Client: This site mixes greasy and aromatic side chains with charges of both signs, so a binder has to cover the former while accommodating the latter. The target is a bacterial protein, or one domain of it, annotated as "Signal peptide prediction".

Target: MKPVTVFRYLWALPNSSIGLLLLVPAVLSDGRIRLVDGVLEISGKAAAWVLERIPFVGPADALTLGHVVLGRSEEILQQWRSHEQVHVRQYERWGPFFIPAYAFSSLYARMKGRDGYFGNRFETEAFMSEKDIIT

Starting minibinder, 93 residues: QEYPDLPLSKKERKELLKELAKPKDPLDPETVKKVIEYMKLAFKYAKKKGADPSLLKRAKRAIKAFEKNPDDPEYQVMAAFILKELIDYAEAQ

Consultant: All the structures and binding outcomes we discuss are computed, and none is measured. The binder engages mainly through helices 3 and 4, with helix 1 at the edge. Each step makes one or more swaps in the baseline, the best binder so far.

Client: Met78, in helix 4, rests against the target's Phe118. I'd welcome your opinion on whether Met78 to Pro pushes predicted affinity up or down.

Consultant: Down, so Met78 stays. No reliable bound arrangement emerges. Proline lacks a backbone hydrogen bond donor and probably distorts the helix.

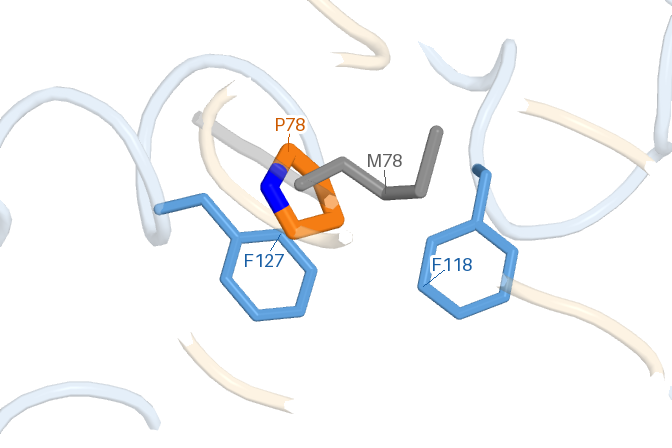
Met78 to Pro near target Phe118 and Phe127, with the old side chain gray, the new one orange and target residues blue. Throughout, dashed lines are the polar contacts of just the one model drawn; the description keeps to bonds found in a majority of the models.

Client: Ala21, in helix 1, touches target Ile134, while Pro53, in helix 3, has no lasting contact. Is Ala21 to Val with Pro53 to Asp an upgrade over the baseline?

Consultant: Yes, a predicted upgrade, and both carry forward. Val21 still meets Ile134, and Asp53 has no regular partner. Valine may cover more greasy surface, or aspartate may suit the helix's start, but their effects can't be separated.

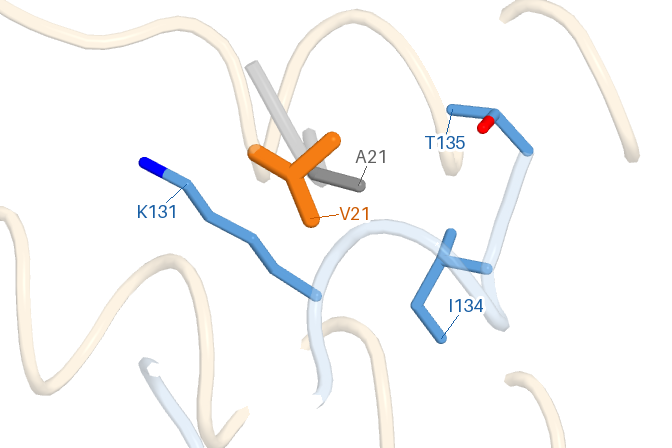
Ala21 to Val, with target Lys131, Ile134 and Thr135.

Client: Leu55, in helix 3, has no consistent hold on the target. Is Leu55 to Lys neutral for binding?

Consultant: No, it's modelled as beneficial and joins the baseline. Lys55 forms a salt bridge with target Asp61, while binder Arg58 gives up its own. A positive charge likely helps where the binder's Asp52 and Glu85 crowd that same acid.

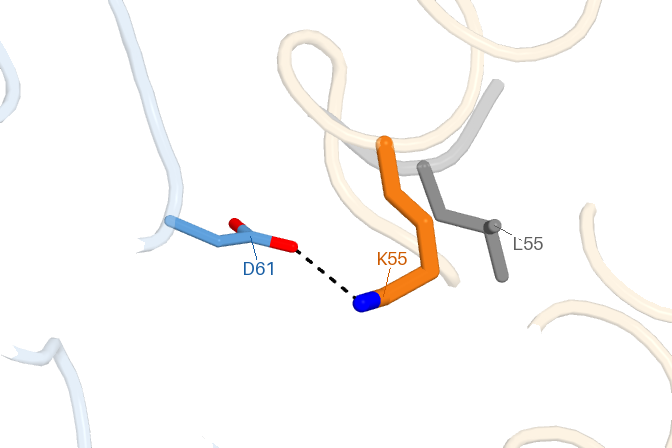
Leu55 to Lys, with target Asp61.

Client: Met78 now lies against target Phe118, Thr124 and Phe127. Does Met78 to Leu move affinity up or down?

Consultant: Down, by prediction, so methionine remains. Leucine keeps both rings but loses Thr124, and the binder's Val77 and Ile82 lose touch with Phe127 and Phe118, respectively. The longer, unbranched methionine probably fits this patch better.

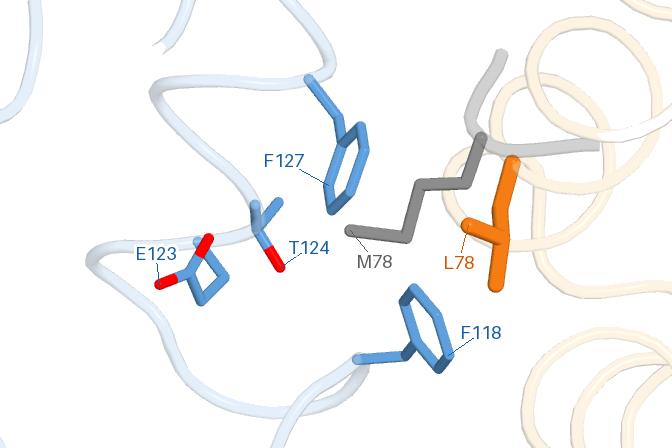
Met78 to Leu, with target Phe118, Glu123, Thr124 and Phe127.

Client: Ser54, in helix 3, sits against target Pro59 and Ala60 and hydrogen bonds to Asp61. Is Ser54 to Met an upgrade?

Consultant: No, it's a computed downgrade and is dropped. Methionine touches target Pro59, Ala60 and Arg72 but loses the hydrogen bond, and the binder's Arg58 and Arg61 come off target Phe118. Its bulk may nudge the helix out of place.

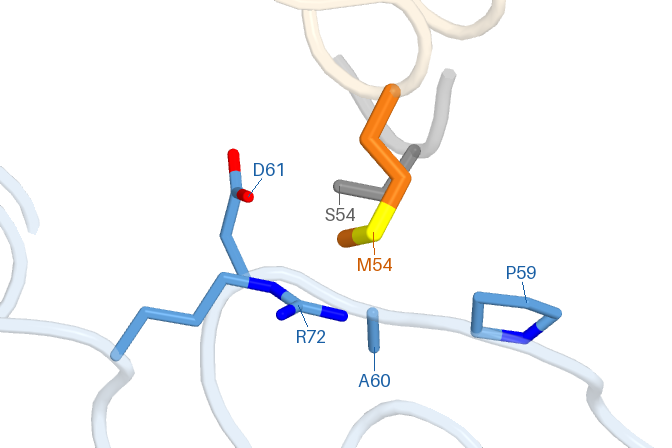
Ser54 to Met, with target Pro59, Ala60, Asp61 and Arg72.

Client: Glu85, in helix 4, leans on target Trp80, close to the like charge of Asp61. Is Glu85 to Asn a neutral change?

Consultant: No, it's predicted to be detrimental, so Glu85 stays. Asparagine hydrogen bonds to target Gln79, but no longer rests on Trp80. Binder Val77 also loses target Phe127, and binder Phe81 loses Lys131. The lost packing may outweigh any relief from repulsion.

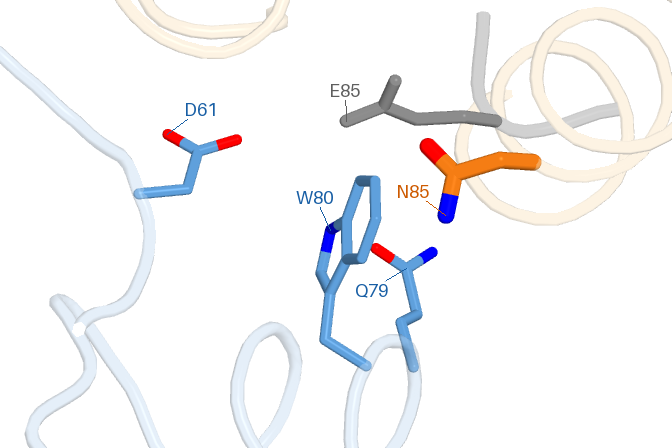
Glu85 to Asn, with target Asp61, Gln79 and Trp80.

Client: Lys18, in helix 1, touches target Thr135, and Phe81, in helix 4, contacts target Phe127, Glu130, Lys131 and Ile134. Which way does Lys18 to Gly with Phe81 to Tyr push affinity?

Consultant: Far down in the prediction, and neither is kept. The binder finds no convincing placement. Glycine could loosen helix 1, or tyrosine's hydroxyl could be awkward to bury, but this step can't tell us which.

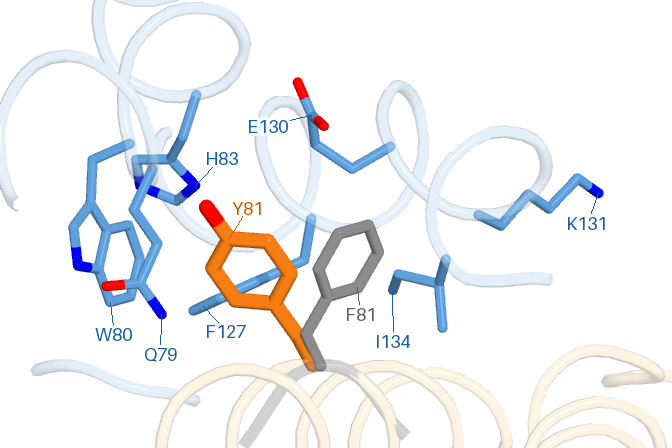
Phe81 to Tyr, with target residues including Trp80, Phe127, Glu130 and Ile134.

Client: Arg58, in helix 3, lies along target Trp80, Tyr117 and Phe118, hydrogen bonding to Tyr117. Is Arg58 to Ala an upgrade over the baseline?

Consultant: No, it's a large predicted downgrade, so Arg58 stays. There's no dependable complex to inspect, but alanine is presumably too short to span those rings, and its side chain can't hydrogen bond.

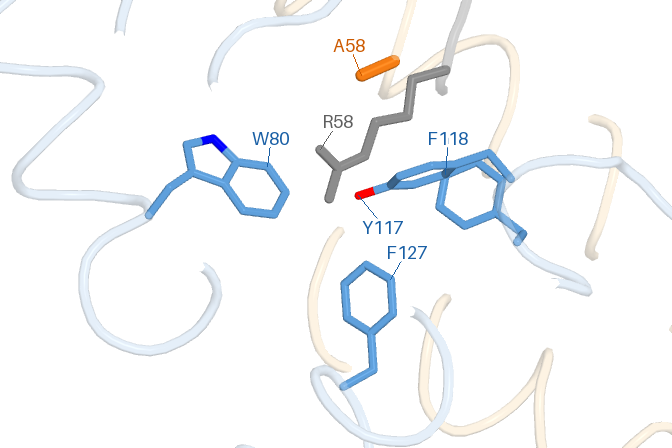
Arg58 to Ala, with target Trp80, Tyr117, Phe118 and Phe127.

Client: Lys55 pairs with target Asp61. Is Lys55 to His neutral as far as binding goes?

Consultant: No, it's modelled as detrimental, and lysine remains. Histidine only grazes target Asp61, Ile76, Gln79 and Trp80, while binder Ser54 slips off target Pro59 and Ala60. Shorter and mostly uncharged, histidine is probably a poor substitute in a salt bridge.

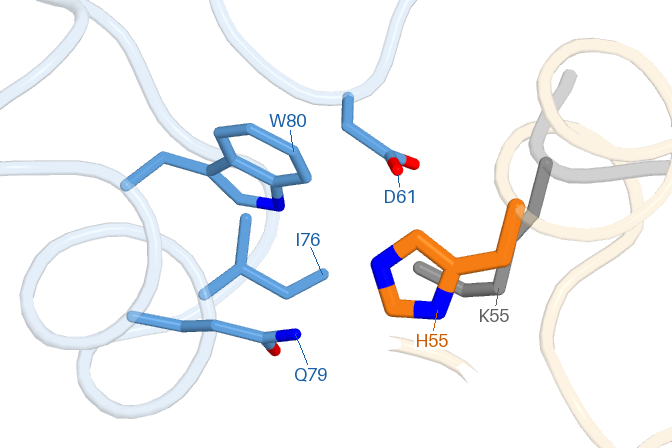
Lys55 to His, with target Asp61, Ile76, Gln79 and Trp80.

Client: Val77, in helix 4, nestles against target Phe127, Met128 and Lys131. Would you expect Val77 to Ser to raise or lower affinity?

Consultant: Predicted affinity falls sharply, so valine stays. No trustworthy binding mode appears. Small, polar serine likely gives up too much nonpolar contact with that target helix.

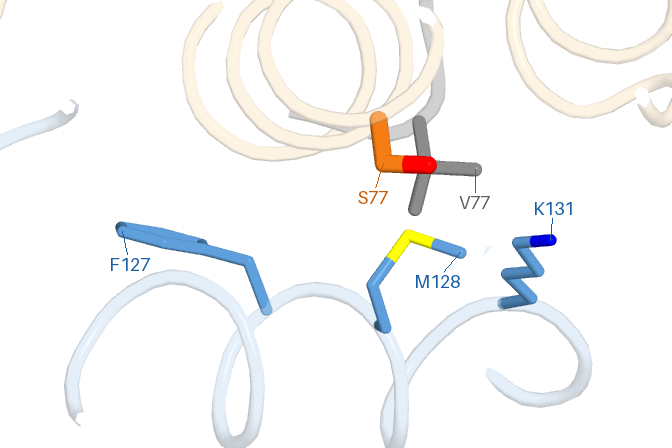
Val77 to Ser, with target Phe127, Met128 and Lys131.

Client: Phe81 still sits among target Phe127, Glu130, Lys131 and Ile134. Is Phe81 to Arg an upgrade?

Consultant: Yes, a large computed upgrade, and it becomes the baseline. Arg81 lies against target Trp80, Phe127, Glu130 and Ile134, forms a salt bridge with Glu130 and hydrogen bonds to the backbone of Gln79. Binder Ile82 gains target Phe127 as Val77 loses it. Arginine's stem seems to preserve the packing while its tip satisfies polar groups that phenylalanine cannot.

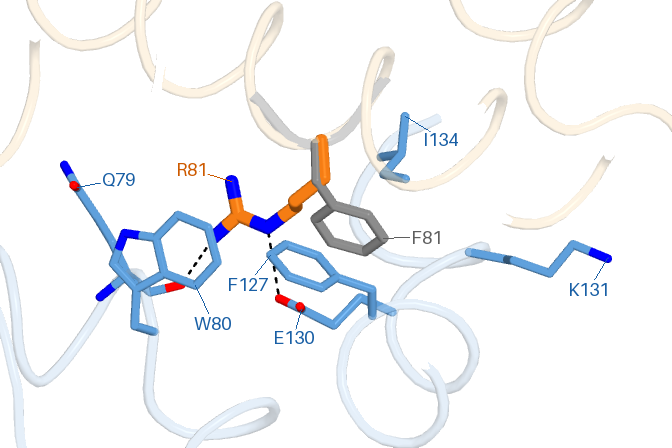
Phe81 to Arg, with target Gln79, Trp80, Phe127, Glu130, Lys131 and Ile134.

Client: Asp52, in a binder loop, sits near another negative charge, target Asp61. Is Asp52 to Ser neutral?

Consultant: Yes, about neutral in the prediction, so the baseline keeps Asp52. Serine replaces the repulsion with a hydrogen bond to Asp61. The contacts don't explain why that brings no gain.

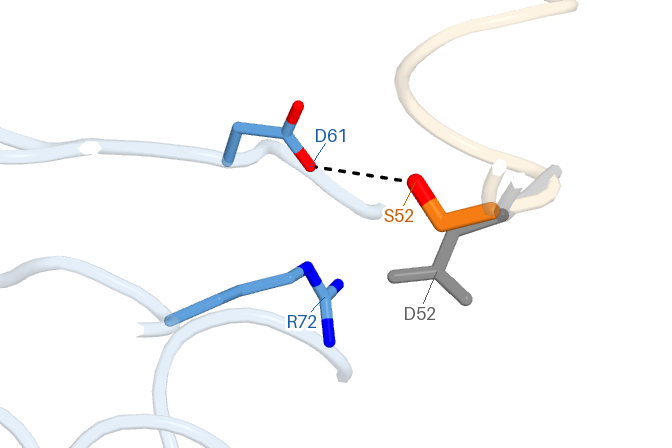
Asp52 to Ser, with target Asp61 and Arg72.

Client: Val77 now touches target Met128 and Lys131. I'd welcome your view on whether Val77 to Thr pushes affinity up or down.

Consultant: Neither direction, it seems from the prediction, and valine stays. Threonine keeps both contacts. It has valine's branched shape, which serine lacks, so shape may matter most here, although serine's result comes from a different baseline.

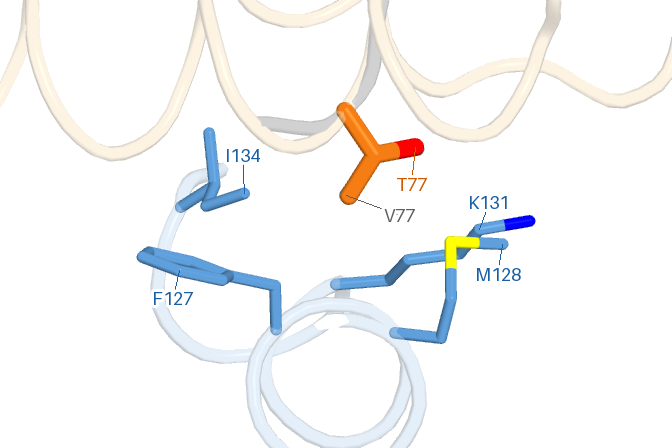
Val77 to Thr, with target Phe127, Met128, Lys131 and Ile134.

Client: In helix 3, Arg58 spans target Trp80, Tyr117 and Phe118, and Ala65 also touches Phe118. Is Arg58 to Gln with Ala65 to Tyr an upgrade?

Consultant: No, it's a modelled downgrade, and both are dropped. Gln58 keeps the hydrogen bond to Tyr117 but loses the ring packing. Tyr65 meets target Arg114 and Asp115 instead of Phe118, bonding to the Asp115 backbone. Lost aromatic contact would fit the alanine result at 58, but either swap could be responsible.

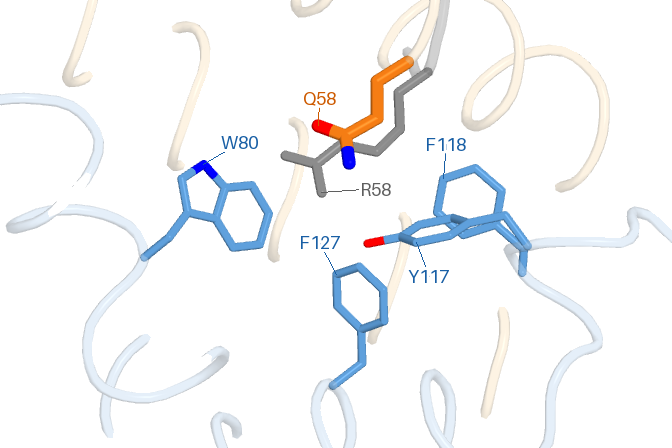
Arg58 to Gln, with target Trp80, Tyr117, Phe118 and Phe127.

Client: Ser54 touches target Pro59 and Ala60, and now hydrogen bonds to both Asp61 and Arg72. Is Ser54 to Gly a neutral change?

Consultant: Yes, predicted binding is about the same, and serine remains. Glycine only brushes those residues, but binder Asp52 gains a salt bridge with target Arg72, and binder Asp53 reaches Pro59. Neighbors may compensate for a small residue here more readily than for bulky methionine.

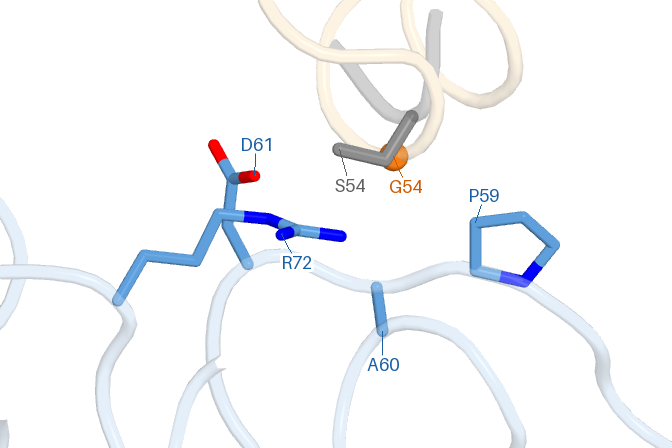
Ser54 to Gly, with target Pro59, Ala60, Asp61 and Arg72.

Client: In helix 4, Tyr75 rests on target Phe118, and Met78 on Phe118 and Phe127. Does Tyr75 to Ile with Met78 to Phe send affinity up or down?

Consultant: Steeply down, as computed, so neither carries forward. No credible docked structure results. Removing one ring and adding another may spoil the fit around Phe118, though neither swap can be singled out.

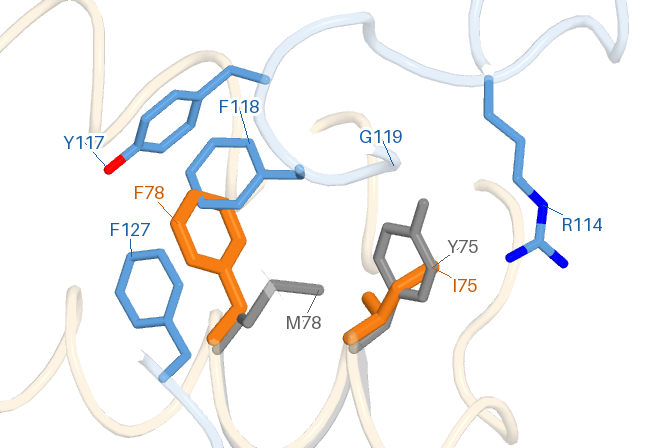
Tyr75 to Ile and Met78 to Phe, overlaid on the baseline's pose, with target Arg114, Tyr117, Phe118, Gly119 and Phe127.

Client: Which design comes out best overall?

Consultant: The one combining Ala21 to Val, Pro53 to Asp, Leu55 to Lys and Phe81 to Arg. It's predicted to bind far better than the start, with a confidently modelled interface.

Final design: QEYPDLPLSKKERKELLKELVKPKDPLDPETVKKVIEYMKLAFKYAKKKGADDSKLKRAKRAIKAFEKNPDDPEYQVMAARILKELIDYAEAQ

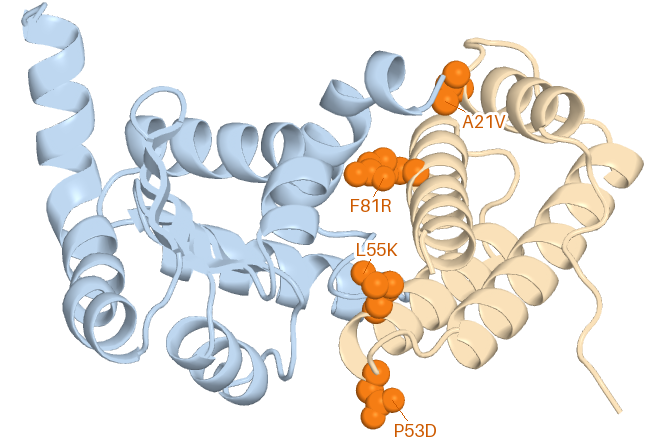
The whole final complex, with the target pale blue, the binder pale orange and side chains that differ from the start as orange spheres.

Client: So what does this target want from a binder?

Consultant: The predictions favor long, flexible side chains over its aromatic rings. Binder Arg58 covers target Trp80, Tyr117 and Phe118, while binder Met78 lies across Phe118 and Phe127, flanked by its neighbors Tyr75 and Ile82. They also favor positive charges that reach the target's acids: Lys55 for Asp61 and, above all, Arg81 for Glu130. Elsewhere on the binder, they prefer a small residue at 54, branched valine or threonine at 77, and glutamate over asparagine at 85. Val21 with Asp53 is favored as a pair.

They argue against proline or leucine at 78, bulk at 54, histidine at 55, and trimming 58 to alanine or 77 to serine. Removing a negative charge near target Asp61 brings no predicted gain at either 52 or 85. The most promising swaps add a charge partner while preserving the packing around it.